The starting design was a nanobody set against the large ribosomal subunit protein uL29 from the Asgard group, with all three CDRs and a little framework touching the target's helices and loops.

Target: MATLKMREIRYMTAVQRKNQLKRLHKDLAHLRAGISTGGSLEKPSQVKQVKKTIARILTVMKENGELESNNT

Starting nanobody: QVQLQESGGGLVAAGGSLRLSCAASGNTDGINTMGWYRQAPGKERELVASILVAGRTAYADSVKGRFTISRDNAKNTVYLAMASLKPEDTAVYYCAASVGPALFEPATRPKEFDYWGQGTQVTVSS

This is the structural model for those sequences.
């Protein structure tokens, strides 16, 4: 299972990056809570892949000035 | 709510080309996969091609090398360039969109698609 590459993240629009970031945060929360299974986390590697993708999206957003004012 | 509008279908001679377009409107910000399915009379609906918001693609074996899927993320529009058309390509072509959880690979199964267009007829004469 692969993560998104930097080129693929740059292919998106700013709005699409924001939406993917929101979805990935939701996916990460569900994986950590086990909500969909009601129990044990099923795939620890999925958590790592989601975290890596989030980090990459944030990097591209910072490069493009898409992150908001809290940078001050 | 997402609405999908196909265009570009029609009648074409074998060996010819067509380009289908499908524009998404409504709450399009969440679309991750867009794709094309087709259904010939008496047959099951089958995947033609799909494309992820990140640009990764999937194709049915029967169209590889002849069809190219692409998308313009800014316009929320997906295209299907069809070349070297055969009578066997005759079908109603449906646009589909998925707004489910984040994906690293394009959706390919019909159950994964949340929205469907009305379809556009492509007829390839021999």
């Amino acid at each position: 299972m692969a993560t998104l590459k930097m080129r693929e993240i740059r292919y998106m629009t700013a709005v699409q990056r924001k939406n993917q970031l929101k979805r990935l945060h939701k996916d990460l929360a569900h994986l950590r809570a086990g909500i969909s299974t009601g129990g044990s986390l099923e795939k620890p590697s999925q958590v790592k892949q989601v975290k890596k993708t989030i980090a990459r999206i944030l990097t591209v957003m910072k490069e493009n000035g898409e992150l908001e004012s809290n940078n001050t | 709510q997402v609405q999908l509008q196909e265009s570009g279908g029609g009648l074409v001679a074998a060996g010819g080309s067509l380009r289908l377009s499908c524009a998404a409107s409504g709450n399009t910000d969440g679309i991750n996969t867009m794709g094309w399915y087709r259904q010939a009379p008496g047959k099951e609906r089958e995947l033609v091609a799909s494309i992820l918001v990140a640009g990764r693609t999937a194709y049915a074996d029967s169209v590889k090398g002849r069809f190219t899927i692409s998308r313009d993320n800014a316009k929320n529009t997906v295209y299907l360039a069809m070349a070297s058309l055969k009578p066997e390509d005759t079908a109603v072509y449906y646009c589909a969109a998925s707004v489910g959880p984040a994906l690293f690979e394009p959706a390919t199964r019909p159950k994964e698609f949340d929205y469907w267009g009305q379809g556009t007829q492509v007829t390839v004469s021999s």

Numbering runs sequentially along each chain, not by an antibody scheme. All structures and outcomes here were computed, and none was confirmed by experiment.

In CDR1, Asp29 lay against the target's Val15 and made a backbone hydrogen bond to its Asn19. The backbones of Gly30 and, in CDR3, Val99 both bonded to target Arg23. In CDR2, Val53 rested on the target's Met12 and Gln16, while Arg56 formed a salt bridge with its Glu8 and bonded to its Thr3 backbone. Framework residues Arg71 and Asn73 bonded to target Tyr11 and Gln16, respectively. Phe104 of CDR3 sat against the target's Ala2, Thr3, Leu4 and Thr53.

The first mutant changed asparagine 32 to aspartate in CDR1 and alanine 102 to glycine in CDR3. It was a poorer predicted binder than the start. Asn32 had only grazed target Arg23, and Ala102 had made no consistent contact. The mutant could not be placed reliably, and the old contacts do not explain why.

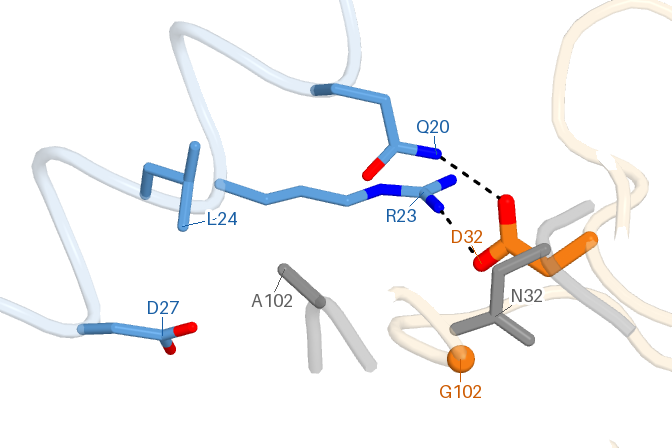
Asparagine 32 to aspartate and alanine 102 to glycine near target Gln20, Arg23, Leu24 and Asp27, with old side chains gray, new ones orange and target residues blue. Dashes in these pictures mark polar contacts in a single prediction; the text goes by what most predictions agree on, which may be fewer bonds.

Changing valine 99 to tryptophan and glycine 100 to methionine, both in CDR3, gave a poorer predicted binder. Val99 had bonded to target Arg23 through its backbone, and Gly100 had brushed the same residue. No dependable pose emerged, perhaps because the added bulk disturbed that stretch of loop.

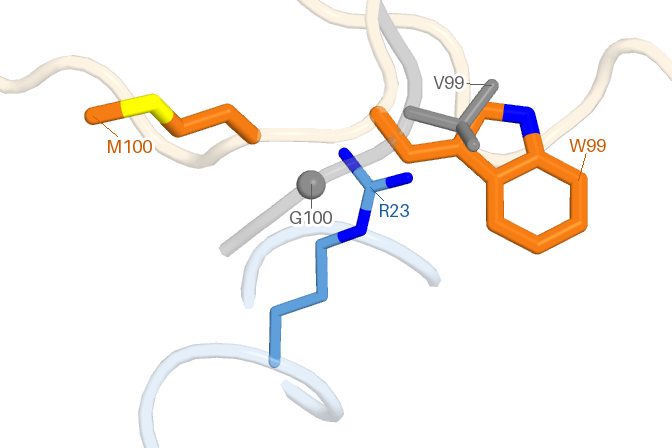
Valine 99 to tryptophan and glycine 100 to methionine, laid onto the earlier pose beside target Arg23.

Leucine 103 to tyrosine, in CDR3, made a far better predicted binder and became the running best. The leucine had held no lasting contact. The tyrosine lay against the target's Gln20, Arg23, Leu24 and Asp27, hydrogen bonding to Asp27 and the Arg23 backbone. An aromatic ring with a hydroxyl plausibly suits this helix face, which mixes greasy and polar groups. Elsewhere, Arg56 gained contacts with target Ala2 and Leu4, and Phe104 traded Ala2 for Gln49.

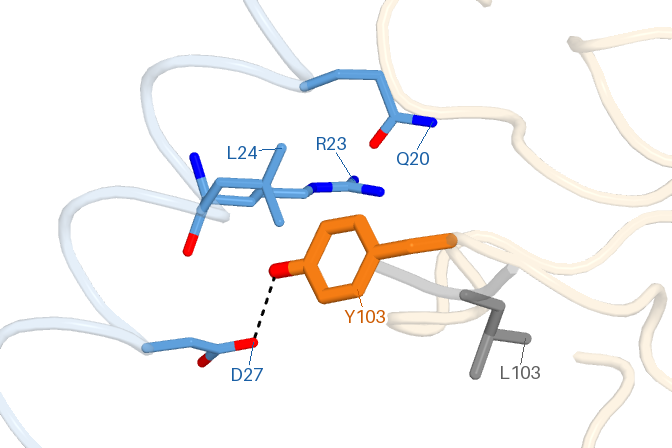
Leucine 103 to tyrosine, with target Gln20, Arg23, Leu24 and Asp27.

With glutamate 105 changed to arginine in CDR3, the mutant was a poorer predicted binder than the running best. The glutamate had been free of the target, whereas the arginine reached its Met1. However, Arg56 and Phe104 reverted on their recent gains, suggesting that the new contact came at the expense of more useful ones.

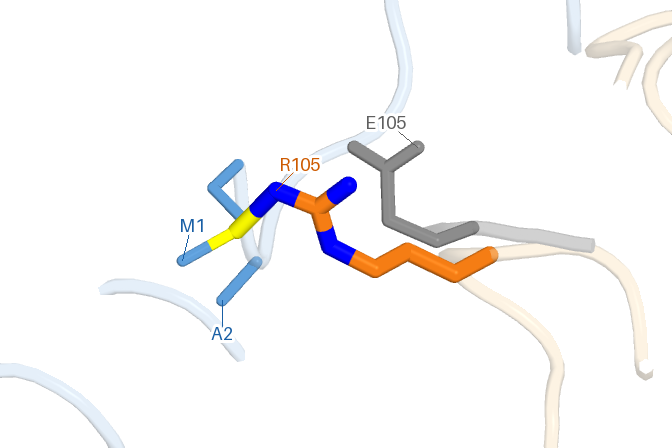
Glutamate 105 to arginine, with target Met1 and Ala2.

Alanine 54 to methionine, in CDR2, produced a much poorer predicted binder. The alanine's methyl group had rested on target Leu4, and with methionine the binder's placement became uncertain. The likely reading is that there was little room for a long side chain.

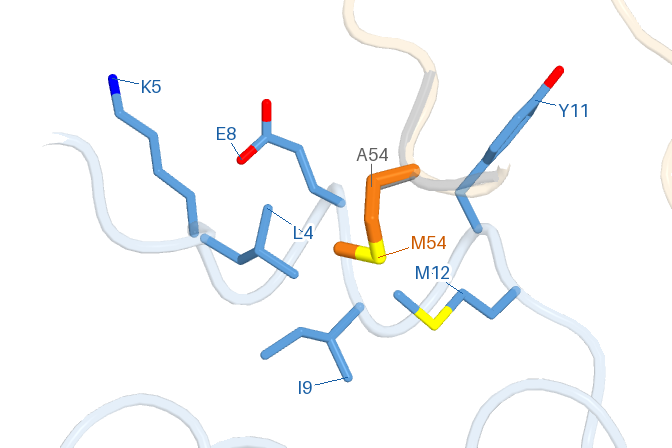
Alanine 54 to methionine, laid onto the earlier pose among target Leu4, Lys5, Glu8, Ile9, Tyr11 and Met12.

The next mutant combined alanine 54 to proline with tyrosine 103 to glycine and was a far poorer predicted binder. It had no reliable pose. Glycine removed the ring and hydroxyl that had engaged the target from Gln20 to Asp27, while proline constrained the backbone beside target Leu4. Either could have been responsible.

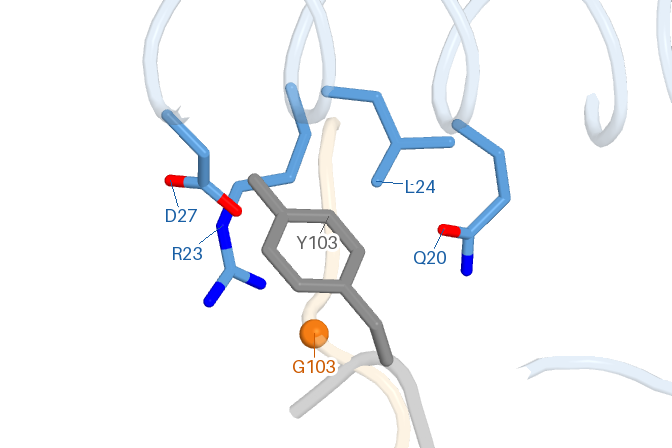
Tyrosine 103 to glycine, with target Gln20, Arg23, Leu24 and Asp27.

A much poorer predicted binder also came from phenylalanine 104 to histidine. The phenyl ring had nestled against the target's Thr3, Leu4, Gln49 and Thr53, but the mutant could not be positioned with confidence. Histidine is aromatic too, though smaller and more polar, so this patch probably needs a hydrophobic ring.

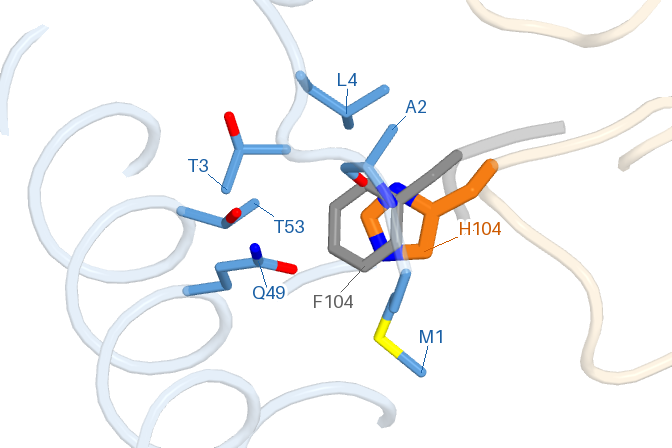
Phenylalanine 104 to histidine, with target Met1, Ala2, Thr3, Leu4, Gln49 and Thr53.

Alanine 54 to serine, together with glutamate 105 to glutamine, yielded a far poorer predicted binder. Where alanine had pressed on target Leu4, serine only skimmed Leu4, Glu8, Tyr11 and Met12. Gln105, like the glutamate, made no regular contact. Arg56 lost target Ala2 and Leu4, and Phe104 lost Gln49. The same losses had accompanied arginine at 105, so the serine cannot simply be blamed.

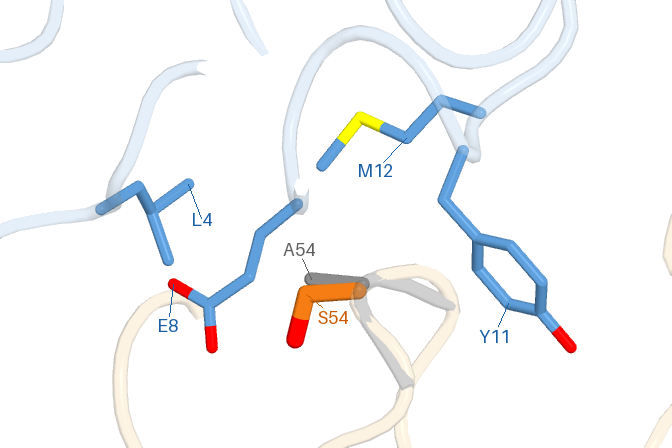
Alanine 54 to serine, with target Leu4, Glu8, Tyr11 and Met12.

When arginine 56 went to lysine and tyrosine 103 back to leucine, the result was a much poorer predicted binder. No trustworthy pose was found. Lysine keeps the charge but lacks the branched guanidinium group with which arginine could bridge target Glu8 and the Ala2 and Thr3 backbone. Undoing the tyrosine was already expected to be costly, so the lysine's share remained unknown.

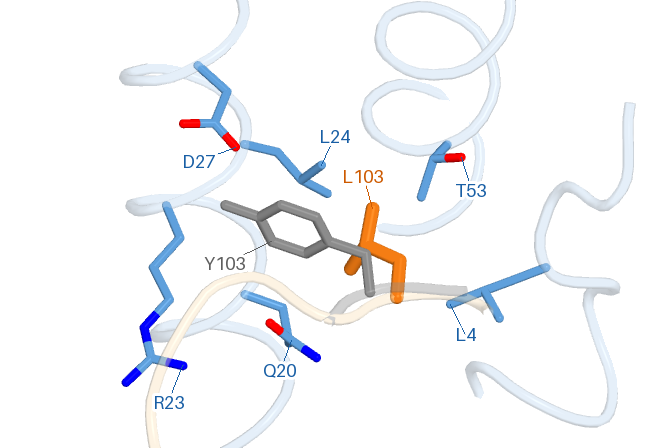
Tyrosine 103 to leucine, laid onto the earlier pose with target Leu4, Gln20, Arg23, Leu24, Asp27 and Thr53.

Pairing asparagine 32 to aspartate with alanine 54 to valine made a far poorer predicted binder. In the running best, Asn32 hydrogen bonded to target Arg23 and Ala54 touched target Leu4. The mutant's pose was uncertain. Crowding by the branched valine would agree with the methionine result, though the pair did not isolate it.

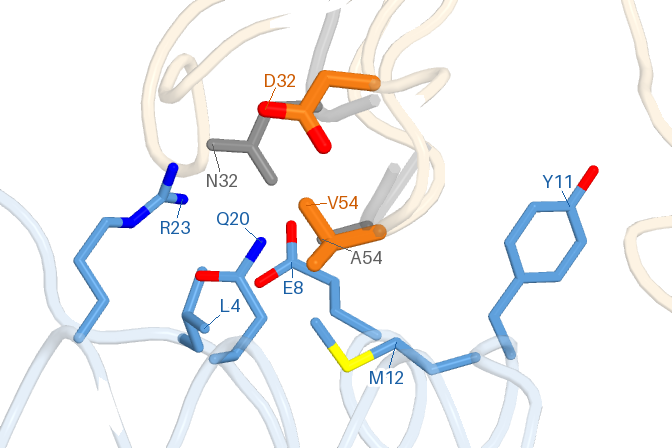
Alanine 54 to valine and asparagine 32 to aspartate, with target Leu4, Glu8, Tyr11, Met12, Gln20 and Arg23.

Glycine 30 to leucine in CDR1 and glycine 55 to leucine in CDR2 gave a better predicted binder, and both were carried forward. Leu30 kept the backbone bond to target Arg23 and added contact with Asn19. Leu55 leaned on target Tyr11, which the glycine had scarcely reached. The binder's Arg71 lost its bond to Tyr11, while Ala102 bonded to target Gln20 and Phe104 reached Met1. Covering more surface probably helped, but neither leucine can be credited alone.

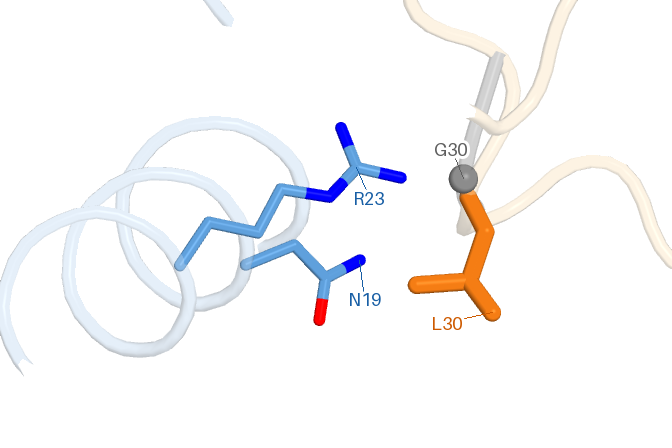
Glycine 30 to leucine, with target Asn19 and Arg23.

The mutant with asparagine 32 to aspartate and, in CDR2, leucine 52 to asparagine was a better predicted binder and became the running best. Residue 32 hydrogen bonded to target Gln20 both before and after, and neither side chain at 52 held on to the target. The differences lay in CDR3: Pro101 settled on target Arg23 and Tyr103 bonded to the Leu24 backbone, while Ala102 lost its bond to Gln20. The benefit may therefore have been indirect.

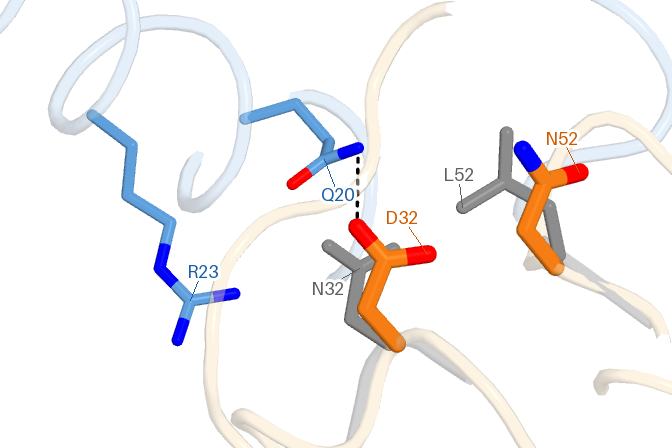
Asparagine 32 to aspartate and leucine 52 to asparagine, with target Gln20 and Arg23.

Changing leucine 30 to serine and tyrosine 103 to aspartate left a far poorer predicted binder. Ser30 hardly met target Asn19 and no longer held Arg23. Asp103 lost all the tyrosine's contacts and merely grazed target Ala2, while other binder contacts shifted. Both changes removed packing surface, and the new negative charge may also have been repelled by target Asp27.

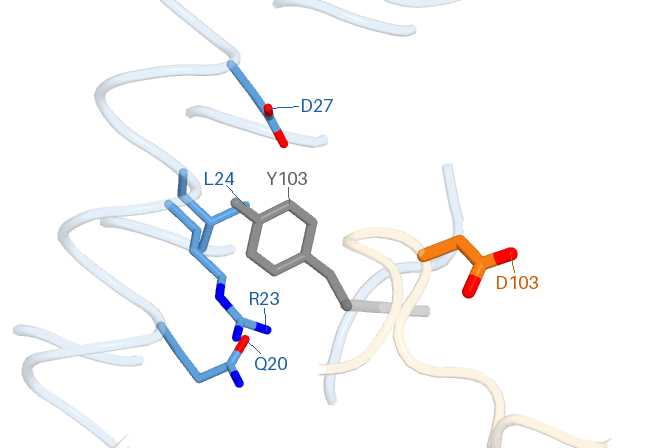
Tyrosine 103 to aspartate, with target Gln20, Arg23, Leu24 and Asp27.

Alanine 54 to valine with leucine 55 to isoleucine was a much poorer predicted binder. Ala54 had by then been only lightly touching the target, whereas valine pressed on its Leu4, Glu8 and Met12. Ile55 still met target Tyr11. Across the interface, Leu30 stopped packing on target Arg23, and Tyr103 lost Gln20 and its bond to the Arg23 backbone. Branched side chains in CDR2 may have tilted the binder, showing how more local contact can accompany a worse overall fit.

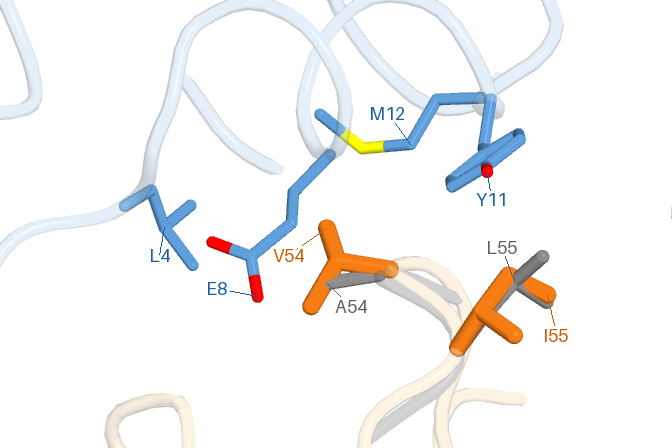
Alanine 54 to valine and leucine 55 to isoleucine, with target Leu4, Glu8, Tyr11 and Met12.

Returning aspartate 32 to asparagine, on its own, gave a poorer predicted binder. The hydrogen bond to target Gln20 faded to a glancing touch, and Pro101 left target Arg23, although the Gly100 backbone gained a bond there. This isolated the aspartate as helpful in this setting, perhaps through its charge near Arg23. The two earlier poorer mutants carrying it may have suffered from their companion changes or their different backgrounds.

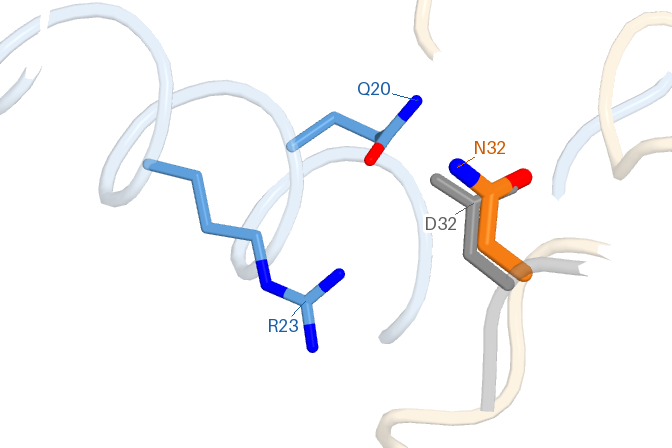
Aspartate 32 to asparagine, with target Gln20 and Arg23.

Leucine 55 to alanine and proline 101 to valine together made a far poorer predicted binder, with no settled pose. Leu55 had covered target Tyr11, and Pro101 had lain on target Arg23. Lost packing in CDR2, a looser CDR3, or both could account for it.

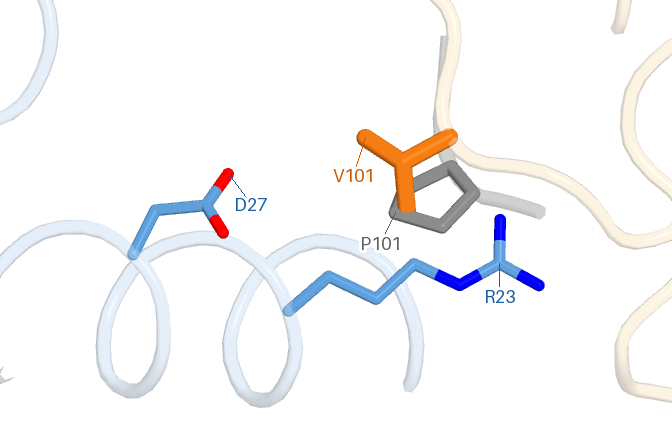
Proline 101 to valine, with target Arg23 and Asp27.

The mutant carrying leucine 30 to isoleucine and arginine 56 to tyrosine was a much poorer predicted binder. It too lacked a credible pose. Tyrosine could not replace the salt bridge to target Glu8, and isoleucine's branching may have altered the fit against target Asn19 and Arg23. Their effects were not separated.

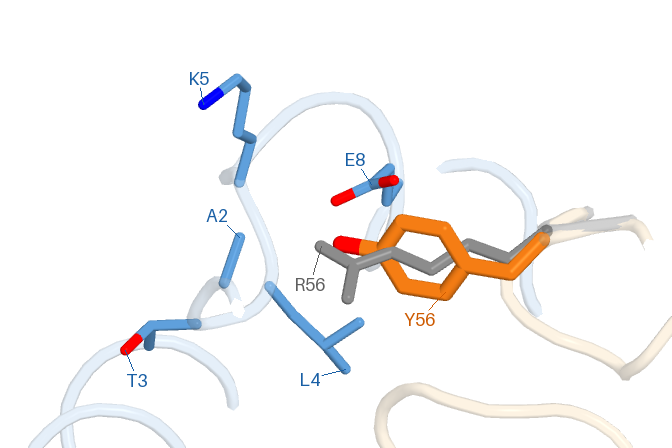
Arginine 56 to tyrosine, laid onto the earlier pose with target Ala2, Thr3, Leu4, Lys5 and Glu8.

The overall best carried Leu30, Asp32, Asn52, Leu55 and Tyr103. It was a far better predicted binder than the start, with a confidently modelled interface.

Final nanobody: QVQLQESGGGLVAAGGSLRLSCAASGNTDLIDTMGWYRQAPGKERELVASINVALRTAYADSVKGRFTISRDNAKNTVYLAMASLKPEDTAVYYCAASVGPAYFEPATRPKEFDYWGQGTQVTVSS

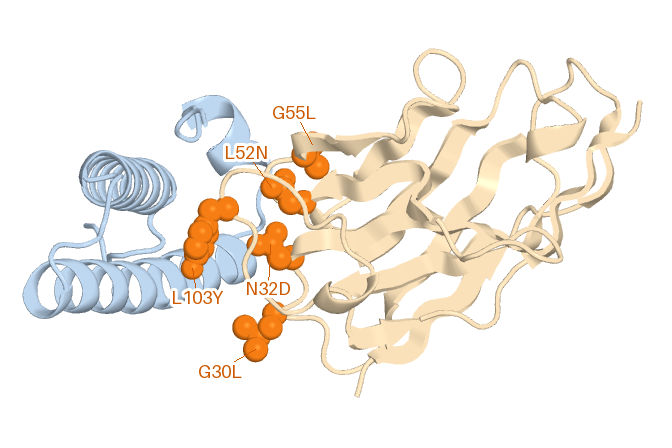
The whole final complex, with the target pale blue, the binder pale orange and side chains that differ from the start as orange spheres.

For this target, the predictions most clearly favor two aromatic residues in CDR3: tyrosine at 103, packing and hydrogen bonding along the target helix at Gln20, Arg23, Leu24 and Asp27, and phenylalanine at 104, against the target's N-terminus, Gln49 and Thr53. They also favor aspartate at 32, facing target Gln20. With support only from paired changes, they favor leucine at 30 against target Asn19 and Arg23, leucine at 55 on Tyr11, arginine at 56 opposite Glu8, and proline at 101 on Arg23. The binder's Asp29, Val53 and Asn73 kept their places in the interface but were never varied.

The predictions argue against histidine at 104, arginine at 105 and methionine at 54, where every mutant that replaced the small alanine fared much worse. Less directly, they discourage bulk at 99 and 100, and any new contact that dislodges the binder from the target's N-terminus or the helix around Arg23.